User: I have two sequences to work from. The target is a putative homing endonuclease from a viral metagenome, possibly just one domain of it, and the binder is a 79-residue minibinder.
Target: MFTEKSRERFWSKVDKRGMLECWNWTGCTNTRGYGTSRINGYQYQAHRLSWMLTKGDIPDDFMVLHVCGNARCVNNAHLYLGYAKHNAEDLARHNVYRSLGLM
Starting binder: QTAEELLEEIIREFSKNPKAKAEVILPKIRELAKLLKEEFGVTAVVFPEKDGDGYLINIFFVRKDGKPVLAIQFEAEEQ

Structure prediction before any mutation:
Amino acid sequence: MFTEKSRERFWSKVDKRGMLECWNWTGCTNTRGYGTSRINGYQYQAHRLSWMLTKGDIPDDFMVLHVCGNARCVNNAHLYLGYAKHNAEDLARHNVYRSLGLM
Amino acid sequence: QTAEELLEEIIREFSKNPKAKAEVILPKIRELAKLLKEEFGVTAVVFPEKDGDGYLINIFFVRKDGKPVLAIQFEAEEQ
């Protein structure tokens, strides 16, 4: 559960940019380059917090992945739920022939 | 309405209702795809992925070279 104060603290550490640009976490990072944040003594990956604060719970068995490939990015529009085997470039390439009708 | 404003609106809709139905979200996404193509030259690639009894609908916006730059996902029923 996230309070208004913890939400404000989280976003204060985000370098917000335009929708197509990465929004880099400016706080701590782990050894693999993912941003980290501690709330109520519990440590979270920053991009997972960004997802939870904007899009809700993360279902079991899913990971929050980046289309941009930047581990520090927390731009909600650059995140998607997937499995460890997913690669956004491969997914886009395999489905380019199915780009139907949204436009 | 700008593409950025519409994207923020879509994200707010998910924030208010994390299980937003396709019928509510798709018209907004369709307009967003039009604006993104006009303003930034990116196109939507749409594909489902089965998730239990339903589907996770993926919408990746990709540049001309095929590299994805935005993602929107929502849960949909088979109906």
Where does the binder sit?

Expert: It covers a surface built from several parts of the target: the loop at Gly18, Met19 and Leu20, the helix from Trp51 to Lys55, the strand residues Phe62 and Leu79 to Tyr83, the loop at Asn76 to His78, and the C-terminal stretch from Val96 to Leu102. Much of it is nonpolar. The binder meets it with two helices and three strands. Its Leu7 and Leu70 lie on the target's Met19 and Ala77, while its Phe60 rests among Val67, Tyr80, Ala88 and Leu91. Both the structures and the binding effects discussed here are calculated; none has been measured.

User: With that design as the parent, what happens if F47M on strand 1 and F60D on strand 2 go in together?

Expert: The double mutant is predicted to diminish binding severely. In the parent, Phe47 packs against the target's Leu91 and Asn95, and Phe60 against Val67, Tyr80, Ala88 and Leu91. The mutant has no clearly predicted placement, so its new contacts can't be read. Asp60 probably hurts by putting a negative charge in a largely nonpolar spot, but the pair doesn't show how much each substitution contributes. The parent stays.

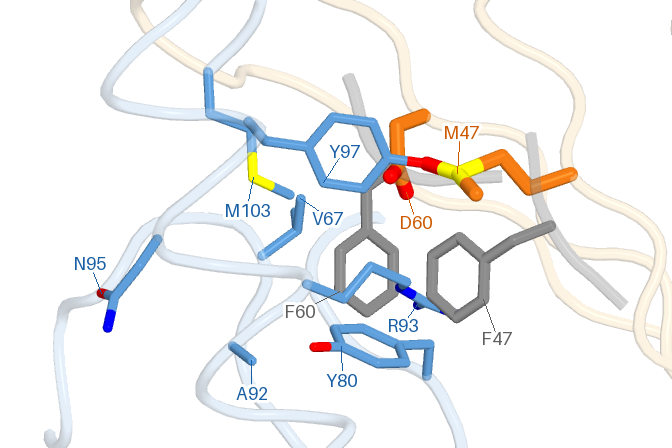
F47M and F60D in close-up, with the old side chains gray, the new ones orange and target residues including Val67, Tyr80 and Asn95 blue. Throughout, dashed lines are the polar contacts of just the one model drawn; a bond that most other predictions lack is treated as absent in the text.

User: Next, P48E, at the end of strand 1?

Expert: The calculation disfavors it plainly. Neither Pro48 nor Glu48 holds a steady contact with the target, so any effect is indirect. Elsewhere, the binder's Ala33 and Ala44 gain contact with Leu102, while Val45 loses Asn95 and Gln73 loses Tyr80. Those shifts don't clearly explain the result. Pro48 is kept.

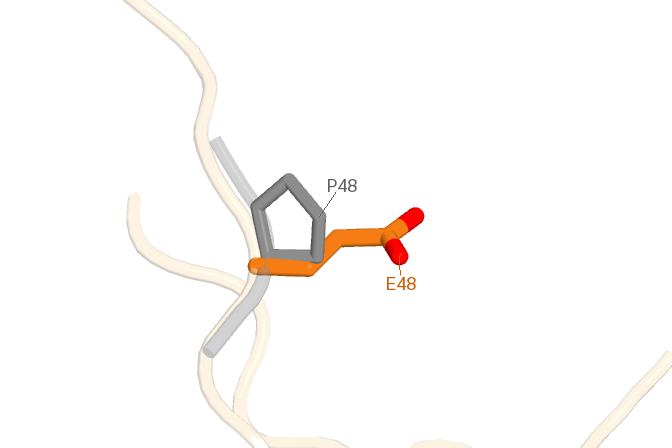
P48E in close-up, with no target residue close enough to be drawn.

User: What about F40W on helix 2 together with G66E in a loop?

Expert: Binding is predicted to fall sharply. Phe40 packs on the target's Leu20 in the parent, whereas Gly66 only grazes Ala92. No dependable arrangement emerges for the mutant, so the fate of those contacts is unknown. Tryptophan's extra bulk or glutamate's charge could be at fault, and this pair can't separate them. Neither is carried forward.

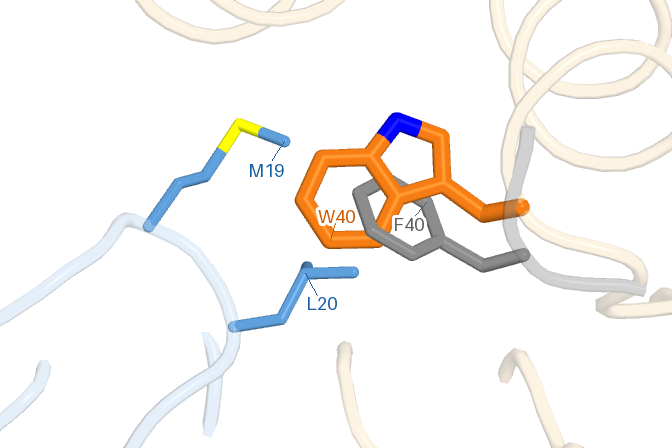
F40W in close-up, with the target's Met19 and Leu20.

User: Then I11G, in the middle of helix 1?

Expert: This mutant is predicted to bind about as well as the parent. Ile11 makes only slight contact with Thr54 and Asn76, and Gly11 makes none that lasts, so there was probably little to lose. The side chain of the binder's Arg30 gains a hydrogen bond to the backbone of Leu102, while Leu70 gives up Met19. With no gain to speak of, the parent keeps Ile11.

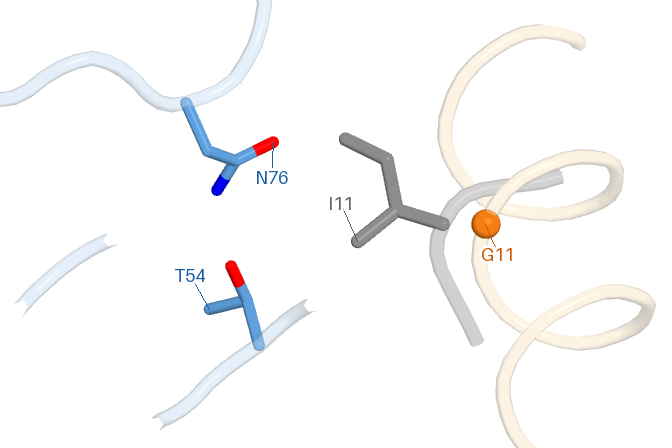
I11G in close-up, with the target's Thr54 and Asn76.

User: And F60L on strand 2 with V69N on strand 3?

Expert: The pair is strongly disfavored by the calculation. Phe60 has the Val67, Tyr80, Ala88 and Leu91 contacts already described; Val69 packs on Leu20, and its backbone hydrogen-bonds to His78. Again the mutant's position on the target is too uncertain to interpret. Leucine lacks the aromatic ring and asparagine brings polarity to a nonpolar contact, so either could plausibly cost binding. The parent is unchanged.

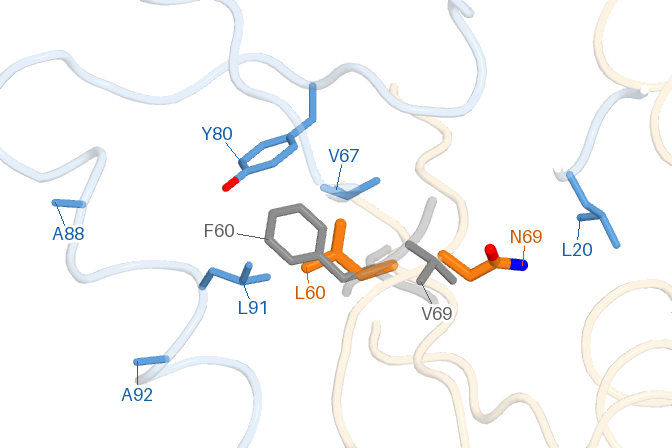
F60L and V69N in close-up, with target residues including Leu20, Val67, Tyr80 and Leu91.

User: Suppose two helix 2 residues change at once, L32N and F40L?

Expert: A large loss of binding is predicted. Leu32 has only a marginal contact with Met19, while Phe40 packs on Leu20. The prediction gives no trustworthy pose from which to read the replacements. Losing the ring at 40 or adding a polar group at 32 may matter, but the two effects are entangled. Both original residues remain.

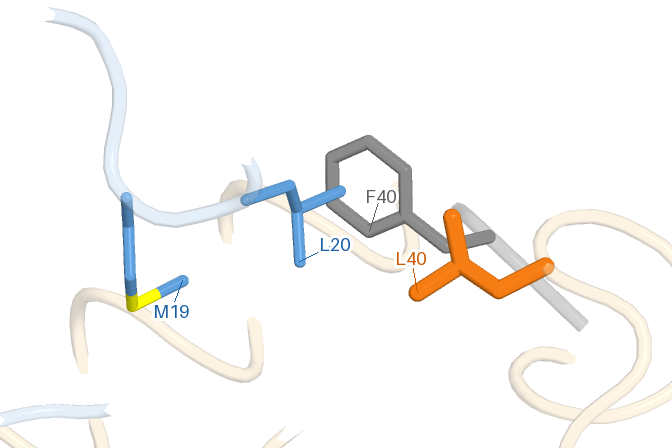
F40L in close-up, with the target's Met19 and Leu20.

User: How does S15A on helix 1 fare alongside L70R on strand 3?

Expert: Very poorly: the double mutant is predicted to diminish binding by a wide margin. Ser15 shares a backbone-to-backbone hydrogen bond with Thr54, and Leu70 packs on Met19, Leu20 and Ala77. How the mutant would sit is unresolved. Arginine's charge is a likely problem among those mostly nonpolar neighbors, though this mutant alone can't assign the loss. The parent carries on.

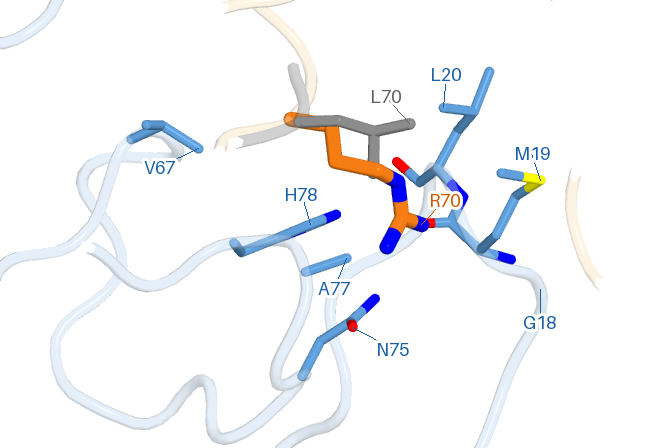
L70R in close-up, laid onto the parent's pose, with target residues including Met19, Leu20 and Ala77.

User: So what does L70R do on its own?

Expert: By itself it is still strongly disfavored by the calculation. Leu70's packing on Met19, Leu20 and Ala77 is what the parent has to lose, and the mutant again lacks a reliable pose. This single substitution is therefore enough for a severe predicted loss, which fits the idea that a charge is poorly suited here. Whether S15A adds anything remains open. Leu70 stays.

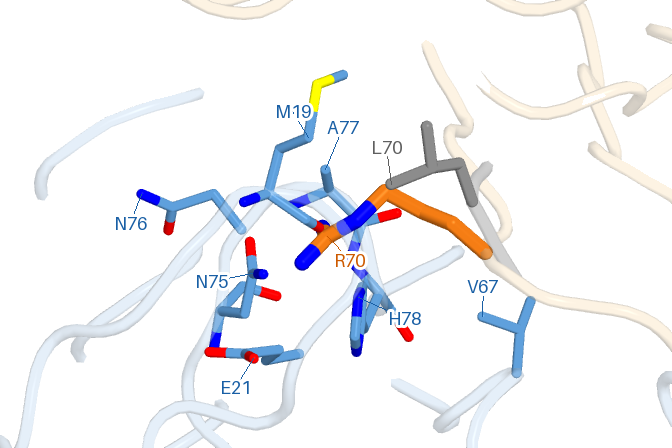
L70R alone in close-up, laid onto the parent's pose, with target residues including Met19, Ala77 and His78.

User: What if A3R and E4L are made near the start of helix 1?

Expert: Together they are predicted to weaken binding greatly. Ala3 and Glu4 both pack on the target's Met19. Where they end up after the change can't be said with any confidence. A long, charged arginine may be harder to accommodate beside Met19 than a small alanine, but E4L came along too, so the cause isn't isolated. Neither is retained.

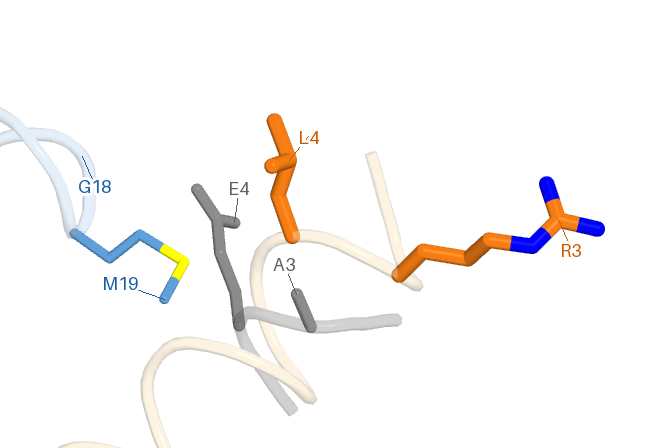
A3R and E4L in close-up, laid onto the parent's pose, with the target's Gly18 and Met19.

User: Now R30H, on helix 2?

Expert: The calculation disfavors this one, plainly rather than drastically. Arg30 packs on Leu102; His30 hardly reaches it, probably because histidine is shorter. The binder's Val46 also loses Leu102. The side chain of Ser15 gains a hydrogen bond to the backbone of Thr54, but the overall prediction is still worse. Arg30 is kept.

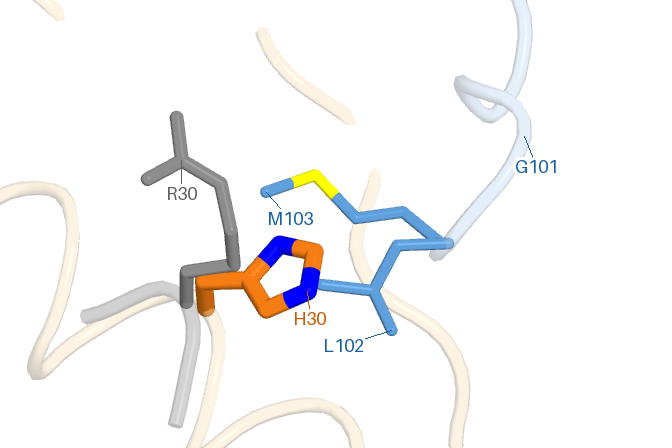
R30H in close-up, with the target's Gly101, Leu102 and Met103.

User: How about V42L, in the loop between helix 2 and strand 1?

Expert: It is predicted to boost binding greatly, and V42L enters the parent. Neither Val42 nor Leu42 touches the target steadily. Elsewhere, Glu4's side chain gains a hydrogen bond to the backbone of Met19, Phe40 gains packing on Met19, and Glu49 reaches Phe62. Against that, Ala3 loses Met19, Val69's backbone loses its hydrogen bond to His78, and Gln73's side chain loses one to the backbone of Leu81. This mixed exchange doesn't explain so large a gain.

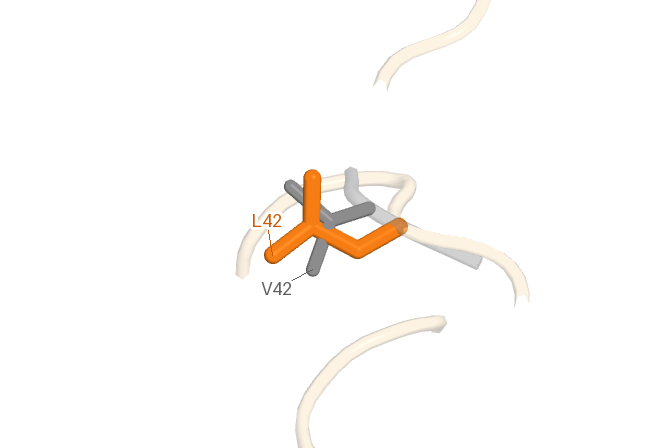
V42L in close-up, with no target residue close enough to be drawn.

User: Starting from that new parent, what do E49A and D51A do in the loop after strand 1?

Expert: The pair is favored by the calculation, and both substitutions are carried forward. Glu49 packs on Phe62 and Tyr83, and Ala49 keeps only Phe62; Asp51 packs on Phe62, and Ala51 has no steady contact. On helix 1, Ile11 gains Lys55 and Ala77, and Ser15 gains Lys55. Glu4's hydrogen bond to Met19 disappears, as does Val45's packing on Ala92 and Asn95. Removing negative charge near aromatic Phe62 may help, but the two contributions aren't separated.

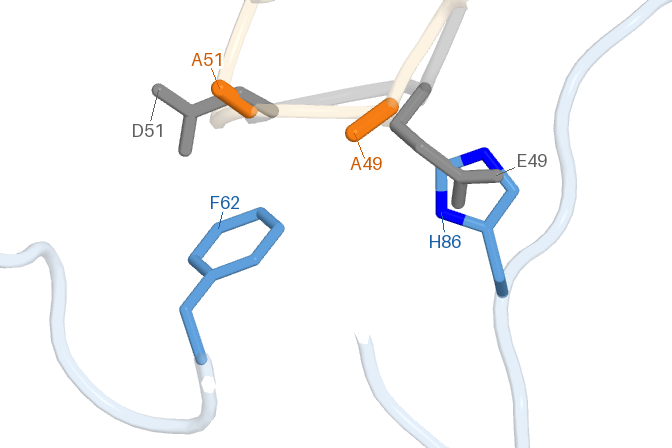
E49A and D51A in close-up, the old binder laid onto the new pose, with the target's Phe62 and His86.

User: With those in place, what about I11M and P48N?

Expert: Binding is predicted to drop severely. Ile11 packs on Lys55 and Ala77; Met11 keeps Ala77 but trades Lys55 for Asn76. Position 48 goes from no steady contact to a faint one with Tyr97. Further off, Ser15 loses Lys55, Ala49 loses Phe62 and Asn58 loses Tyr80. There are gains as well: Glu4's side chain hydrogen-bonds to Met19's backbone, Pro18 meets Lys55 and Val46 meets Leu100. The lost packing may contribute, but neither substitution can be singled out. The parent stands.

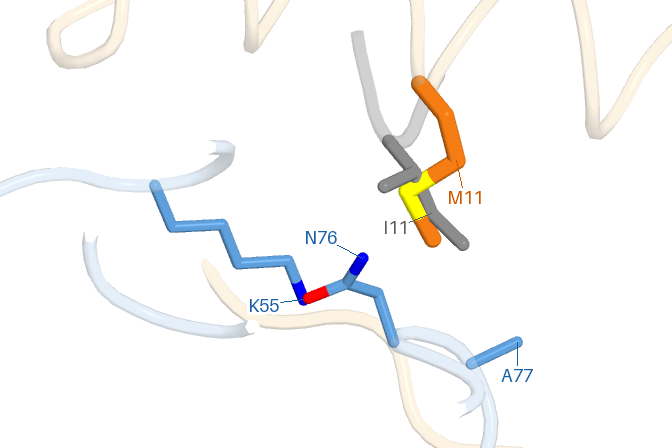
I11M in close-up, the old binder laid onto the new pose, with the target's Lys55, Asn76 and Ala77.

User: And S15K on helix 1 combined with V46L on strand 1?

Expert: Together they are predicted to boost binding, so both join the parent. Ser15 packs only on Lys55, while Lys15 packs on Leu53, Thr54, Lys55 and Gly56, and its side chain hydrogen-bonds to the backbone of Leu53. A drawback is its like charge near the target's Arg7. Val46 packs on Tyr97; Leu46 keeps that and adds Leu100. Gln73's side chain loses a hydrogen bond to the backbone of Leu79. The longer side chains plausibly help by reaching more of the target, though their shares are unknown.

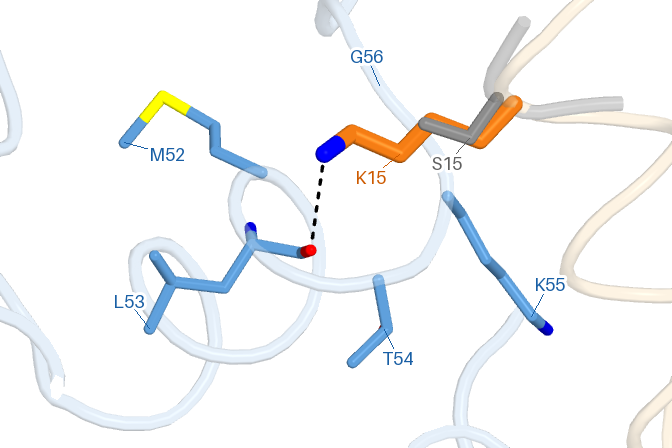
S15K in close-up, with the target's Met52, Leu53, Thr54, Lys55 and Gly56.

User: What does N58G do to strand 2 of this latest parent?

Expert: It is heavily disfavored by the calculation. Asn58 packs on Tyr80, and its side chain hydrogen-bonds to the backbone of Leu81; glycine has no side chain to do either. Ile11 also loses Lys55 and Ala77, and Lys15 loses its hydrogen bond to Leu53. New packing by Ala51 on Phe62, Leu70 on Ala77 and Gln73 on Tyr80 evidently doesn't compensate in the prediction. Asn58 remains.

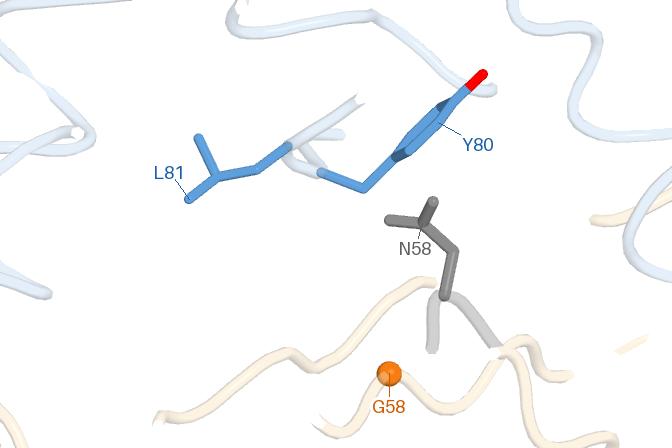
N58G in close-up, with the target's Tyr80 and Leu81.

User: Could position 46 take a larger side chain, as in L46F?

Expert: That substitution is predicted to diminish binding plainly. Leu46 packs on Tyr97 and Leu100, but Phe46 sits against Leu102 and Met103 instead, perhaps because the bulkier ring fits differently. Ala71's backbone also loses its hydrogen bond to Lys55. Leu7 gains Ala77 and Gln73's side chain regains its bond to Leu79's backbone, without rescuing the result. Leu46 is kept.

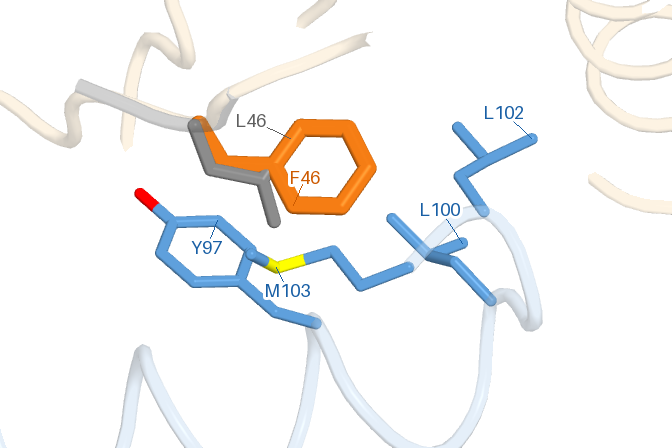
L46F in close-up, with the target's Tyr97, Leu100, Leu102 and Met103.

User: Which design comes out best overall?

Expert: The parent carrying V42L, E49A, D51A, S15K and V46L. It is predicted to bind far better than the starting design, though whether it really binds is unknown.
Best design: QTAEELLEEIIREFKKNPKAKAEVILPKIRELAKLLKEEFGLTAVLFPAKAGDGYLINIFFVRKDGKPVLAIQFEAEEQ

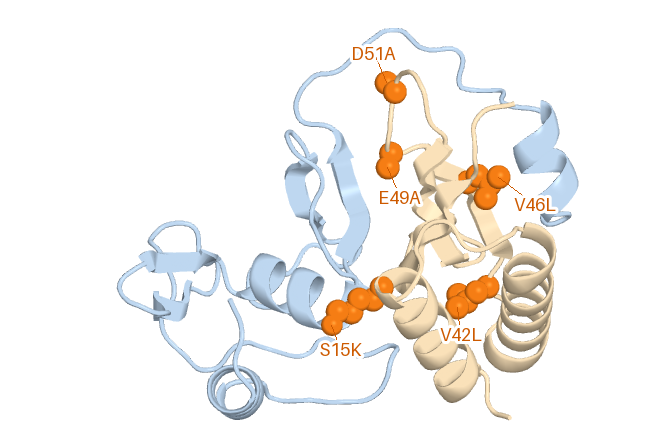
The whole complex, target pale blue and binder pale orange, with the side chains that differ from the start shown as orange spheres.

User: What, then, does this target want from a binder?

Expert: The predictions favor a nonpolar side chain at binder position 70, facing Met19 and Leu20; arginine there is costly even alone. They also favor Phe60 against Val67 and Tyr80, and Phe40 against Met19 and Leu20, though every replacement tried at those two came with another substitution.

Polar side chains matter where they meet the target's backbone. Asn58 suits Tyr80 and Leu81, and glycine fails there. Arg30 is preferred to histidine, and in the best design its side chain hydrogen-bonds to the backbone of Leu100. Lys15 reaches the segment from Leu53 to Gly56, but its benefit was predicted jointly with that of Leu46. At 46, leucine beside Tyr97 and Leu100 is favored over phenylalanine.

Near Phe62, the predictions favor alanines at 49 and 51 over the acidic pair, without showing which matters more. Position 42 favors leucine over valine despite having no steady contact, and proline at 48 is safer than glutamate, so residues off the interface deserve care too. Position 11 tolerated glycine in the starting design, but Ile11 later gained contacts with Lys55 and Ala77, so that tolerance may not carry over. Above all, avoid putting charge into the nonpolar patches or trimming away side chains that hold the target's backbone.